Side-chain preferences of a nanobody against a bacterial ACT domain protein

The target is a bacterial ACT domain-containing protein, or possibly one domain of it. The site addressed by the nanobody combines two helical segments with neighboring strands and loops, and presents both nonpolar and charged side chains.

Target sequence: MFKIMKLKQLAFVVPNRVGLLSELTTFLANGKINIEALCAYGRGPEGVFMIVTDNNAKAKKILTQMGAEVKTEEVIAVELPNRPGQLQKVARKVSEADVDIQYVYVSPAKGRMTVVFKTADDKKILRALKK

Starting nanobody: QVQLVESGGGLVQAGGSLRLSCAASGIIFSKYEMAWYRQDPGKQRALVARISSLGITYYDDSVKGRFTISRDNAKNTVHLQMNSLKPEDTAVYYCNAQRLLSFRDYWGQGTQVTVSS

In silico complex, binder last:
Amino acid sequence: MFKIMKLKQLAFVVPNRVGLLSELTTFLANGKINIEALCAYGRGPEGVFMIVTDNNAKAKKILTQMGAEVKTEEVIAVELPNRPGQLQKVARKVSEADVDIQYVYVSPAKGRMTVVFKTADDKKILRALKK
Amino acid sequence: QVQLVESGGGLVQAGGSLRLSCAASGIIFSKYEMAWYRQDPGKQRALVARISSLGITYYDDSVKGRFTISRDNAKNTVHLQMNSLKPEDTAVYYCNAQRLLSFRDYWGQGTQVTVSS
Repeated sequence: MFKIMKLKQLAFVVPNRVGLLSELTTFLANGKINIEALCAYGRGPEGVFMIVTDNNAKAKKILTQMGAEVKTEEVIAVELPNRPGQLQKVARKVSEADVDIQYVYVSPAKGRMTVVFKTADDKKILRALKK
Repeated sequence: QVQLVESGGGLVQAGGSLRLSCAASGIIFSKYEMAWYRQDPGKQRALVARISSLGITYYDDSVKGRFTISRDNAKNTVHLQMNSLKPEDTAVYYCNAQRLLSFRDYWGQGTQVTVSS
């Protein structure tokens, strides 16, 4: 069984360097913000970040004060049992609907996992996953 | 206007010490990380030391144990204590200011450090 949700994530691109994640997360922790999901990677001189928090408005304010240009983006989250084959079922439906996935990341928890999809067309993925 | 003004450079014999200072204006200093860079003739500026707005420090391997970066948020200054100086430390030293997540940075005019044998 799975649950489909629209979530908002914060997306930003910043100068890449050693210690970036450590310093960034310290500022969020000082603001009492919990990171619920994160995807981050280096792209040459740039660090690319997508985060979901328990208080995106406050997180966005903090990140902006630190110099980031922060976008609030809609993403589609799917909660699934954390078992073999569960993501394949969702991936098959998305493929059959000809949805262009820009990226996917997963945040596992006890017995369940949350799969976050960024697509070019959220309506298309929502229709594909509602039955 | 953002201004960074370096001082404390000069001529010193090998094994000696210098203290570089950088006074900042036109920024909310406590929100900036501060750094010292050096530039050799014909080369790009290279990071020497950095201190974050939280006080976390980073040093180039060639200066670890010899140089100490510090900041005084009350006076809007950053310092580089340069001990056990070597002729290889001869360069123009620049103060740099940047917020952690911003691509925009600011530079001072530079101060010459010359270490003679």

All structures and binding outcomes described here are computed predictions, not measurements. In the starting complex, the binder's CDR1 meets target R17, CDR2 lies along the helix bearing target E23, T26 and F27, and CDR3 reaches from that helix to target V14 and M66. Each swap changes a binder residue, and each design is built on and compared with the best design so far.

L101S makes a far poorer predicted binder. The original leucine sits among target V14, L24, L63, M66, G67 and A68, with a backbone hydrogen bond to M66, whereas the serine design has no reliable pose. Serine could still form that backbone bond, so the loss of nonpolar bulk is the likelier cause.

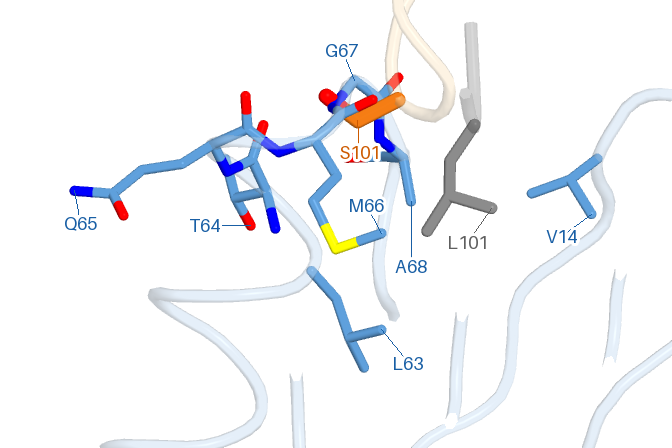
L101S is overlaid on the earlier pose, with the old side chain gray, the new one orange, and target residues including V14, L63 and M66 blue. These views use one predicted model apiece and draw its polar contacts as dashes; only those that persist from model to model count as bonds in the text.

E33S+R50N is predicted to destabilize the complex greatly. Binder E33 originally forms a salt bridge with target R17, and binder R50 rests against the same arginine despite their like charges. With two shorter, neutral residues, the model cannot place the nanobody confidently, and neither swap can be blamed alone.

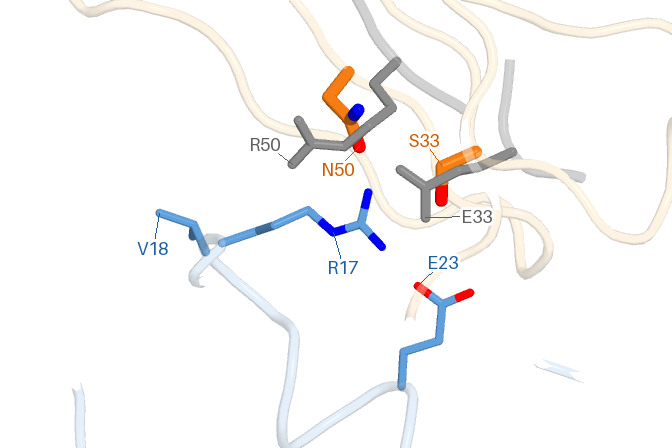
E33S+R50N is shown with target R17, V18 and E23.

E33D is predicted to be beneficial and becomes the best design so far. Aspartate keeps the salt bridge to target R17 and remains near the like-charged target E23, while binder L100 gains contact with target L24. The shorter acid may let the interface settle more closely, although its own contacts do not explain the gain.

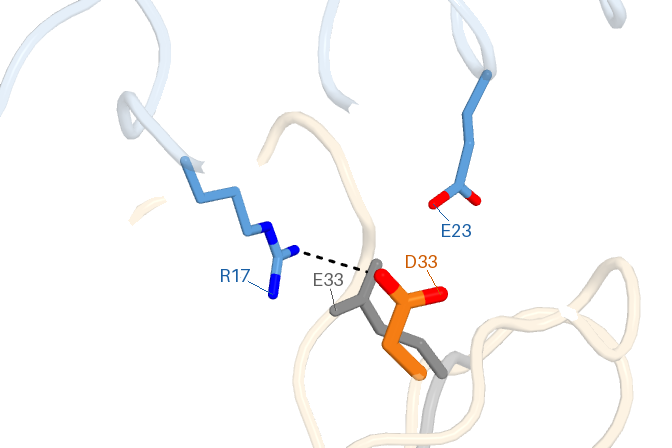
E33D is shown with target R17 and E23.

Q98N is computed to be unfavorable. Glutamine only grazes target P15 and R17, whereas asparagine hydrogen-bonds to R17. Binder R99 also gains packing against target Q65, but binder L100 loses target L24 and binder L101 loses target G67. The new polar bond may come at the expense of the loop's fit.

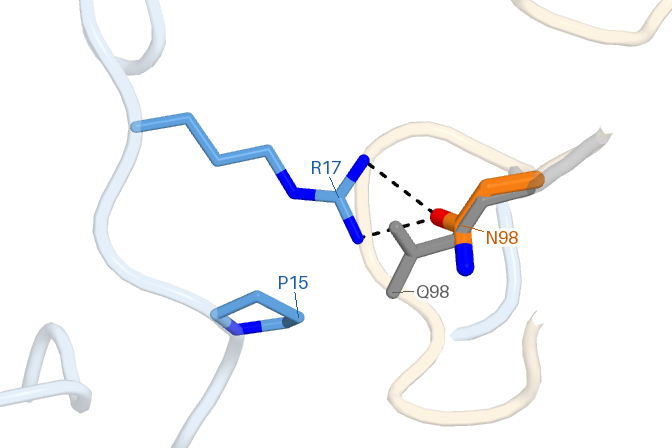
Q98N is shown beside target P15 and R17.

The R50Y+Y58K design is much less likely to bind, by the model. Before the swaps, binder R50 lies against target R17, and binder Y58 covers target V18 and G19 while hydrogen-bonding to E23. No dependable pose emerges afterward. Lysine probably replaces the flat ring poorly, though either swap could be responsible.

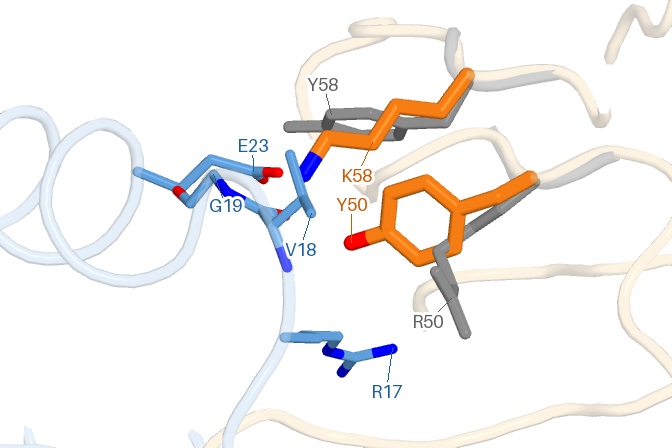
R50Y+Y58K is overlaid on the earlier pose near target R17, V18, G19 and E23.

S53Y+L54M is predicted to be strongly deleterious. Binder S53 only brushes target F27, while binder L54 fits against E23, T26 and F27 on the target helix. The variant's placement is uncertain, so crowding by tyrosine and a poorer fit of the flexible methionine both remain possible.

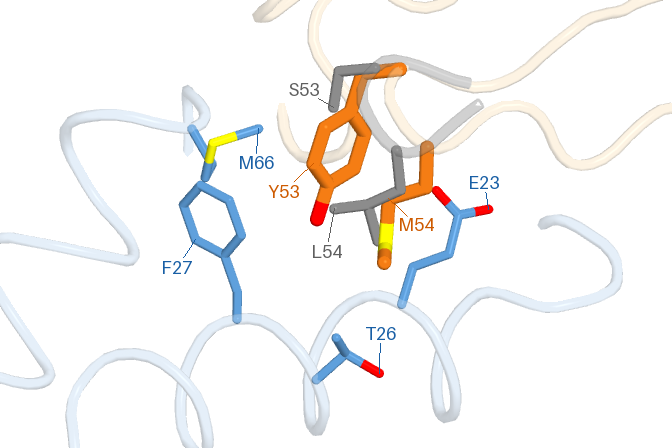
S53Y+L54M appears with target E23, T26, F27 and M66.

R99N+L100M gives a much poorer predicted binder. In the best design so far, binder R99 hydrogen-bonds to the backbone of target Q65 and touches M66, and binder L100 nestles among target L20, E23, L24 and M66. The variant has no trustworthy pose. Leucine's branched shape may matter here, but the pair does not isolate it.

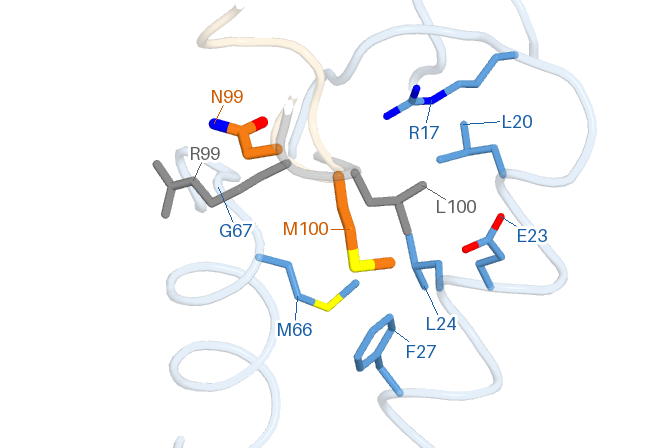
R99N+L100M is overlaid on the earlier pose near target L20, E23, L24 and M66.

R50S+L101I is computed to be highly unfavorable. The swaps replace the arginine lying against target R17 and the leucine seated among target V14, L24 and L63, and the model finds no convincing arrangement. Isoleucine is hydrophobic too, but branches nearer the backbone and may fit poorly; losing the arginine may also contribute.

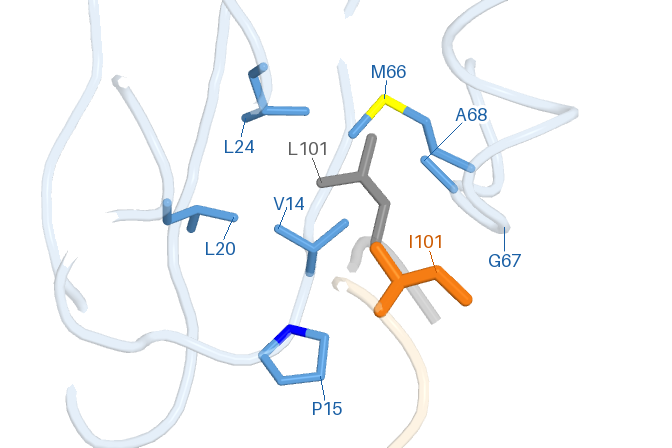
The L101I swap is shown among target residues including V14, L20, L24 and M66.

Y58D is predicted to destabilize the complex. Tyrosine's packing on target V18 and G19 and its hydrogen bond to E23 disappear, and aspartate finds no consistent partner. Binder L100 also loses target L24. Aspartate is probably too short for this surface, and its charge is a poor match for target E23.

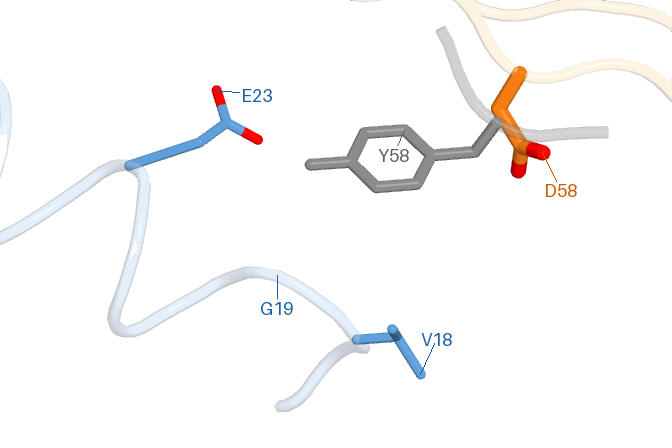
Y58D is shown with target V18, G19 and E23.

With Y58L+L101V, the nanobody is far less likely to bind, by the model. Leucine lacks the hydroxyl that binder Y58 offers target E23, and valine has less reach than binder L101 toward target V14, L24 and L63. The pose becomes uncertain, suggesting that nonpolar character alone is insufficient at one or both positions.

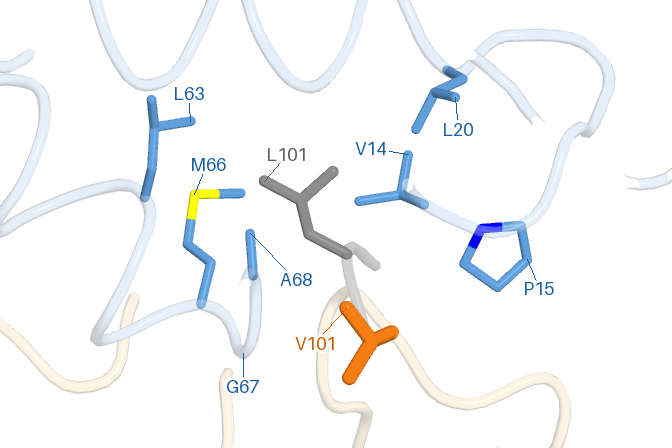
The L101V swap is shown with target residues including V14, L63, M66 and A68.

L100Y+L101M is predicted to be strongly deleterious. The two leucines jointly cover the nonpolar patch around target L20, L24, L63 and M66, and their replacements yield no reliable complex. A broad ring beside a longer, unbranched chain may not fit that space.

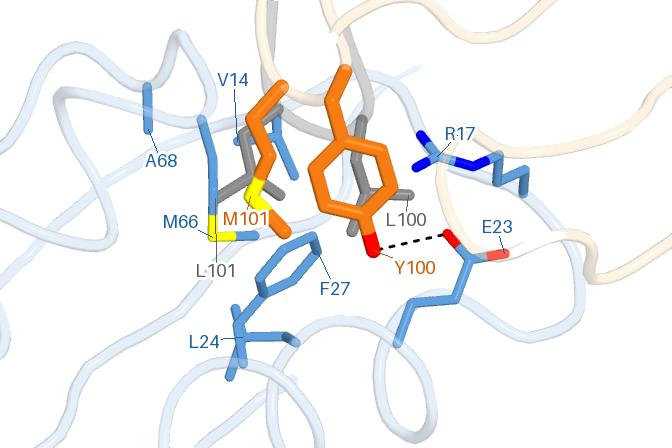
L100Y+L101M appears with target residues including V14, E23, L24 and M66.

I56K+R99L is a better predicted binder, and both swaps are carried forward with E33D. Binder I56 rests against target E23, which the lysine only skims. Binder L99 keeps the contact with target M66 but gives up arginine's hydrogen bond to Q65, and binder L101 loses target G67. These losses do not explain the gain. Leucine may suit the methionine surface better, or lysine may attract target E23 at a distance.

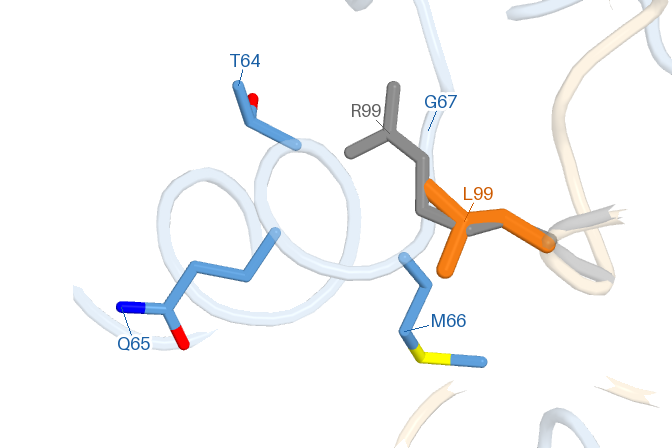
The R99L swap is shown beside target T64, Q65, M66 and G67.

Q98G+F103W is predicted to stabilize the complex and becomes the best design so far. Tryptophan retains phenylalanine's contacts with target V13, V14, P15 and E46 and adds a hydrogen bond to the V13 backbone, while glycine gives up only marginal contacts. Binder R50 gains a hydrogen bond to the backbone of target V18, and binder D33 loses both its salt bridge to target R17 and its proximity to E23. The larger ring with its donor group may help, as may a more flexible loop, but their effects are not separated.

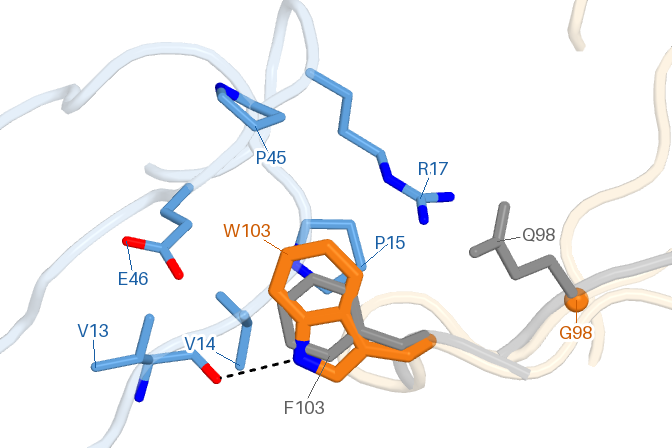
Q98G+F103W is shown with target V13, V14, P15, R17, P45 and E46.

S53A+L101F is computed to be highly unfavorable. Phenylalanine keeps leucine's contacts and backbone hydrogen bond and adds target L20 and G67, while alanine loses a faint contact with target F27. Binder D33 regains its salt bridge, but binder R50 no longer packs against target R17, nor binder S102 against target G67. The ring may displace its neighbors, although the alanine could also contribute. Extra contacts at one position evidently need not improve the prediction.

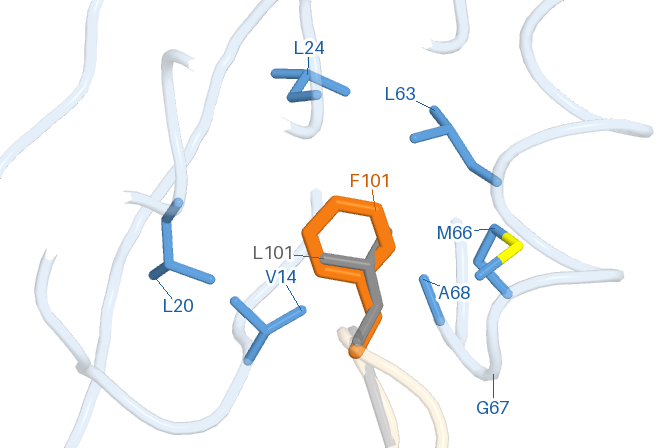
The L101F swap is shown among target residues including V14, L20, L24, L63 and M66.

S53Y+L100H makes a far poorer predicted binder. Tyrosine replaces a small residue at the edge of target F27, and polar histidine replaces the leucine against target L20, E23 and M66. The model cannot settle on a pose. Both designs containing S53Y fare badly, but each also removes an interface leucine, so the cause remains open.

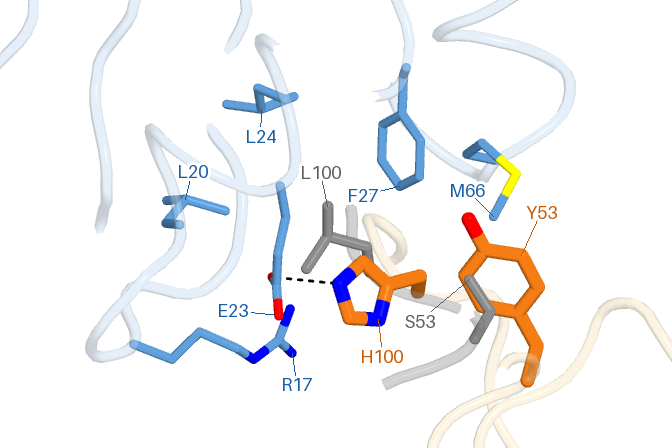
S53Y+L100H appears with target residues including L20, E23, F27 and M66.

The best design overall is E33D+I56K+Q98G+R99L+F103W, a far better predicted binder than the starting nanobody, with a confidently modelled interface.

Final nanobody: QVQLVESGGGLVQAGGSLRLSCAASGIIFSKYDMAWYRQDPGKQRALVARISSLGKTYYDDSVKGRFTISRDNAKNTVHLQMNSLKPEDTAVYYCNAGLLLSWRDYWGQGTQVTVSS

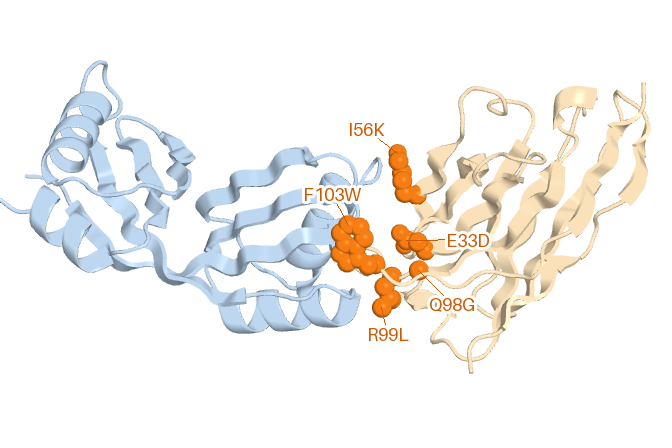
The final complex is shown with the target pale blue, the binder pale orange and the side chains that differ from the start as orange spheres.

Against this target, the predictions favor a hydrophobic CDR3 of closely matched shape. Binder L101 has the clearest support, occupying the patch around target V14, L24, L63 and M66, with binder L100 beside it. Every design replacing either leucine fares far worse, although only L101S tests one alone. The favored loop also has leucine at 99 against target M66, glycine at 98 and tryptophan at 103 along the target's V13 strand, each introduced as part of a pair.

Outside CDR3, the predictions favor binder Y58, which combines packing with a hydrogen bond to target E23, and aspartate over glutamate at binder position 33, even though its salt bridge is absent from the final model. The best design carries K56 and retains R50 against target R17, S52 bonded to target E23, a small residue at 53 and L54 on the target helix. The predictions argue against a small polar residue at binder position 101, an acid at 58 and a hydrogen bond gained at the cost of nonpolar packing, and, less directly, against changing the size or branching of the central leucines.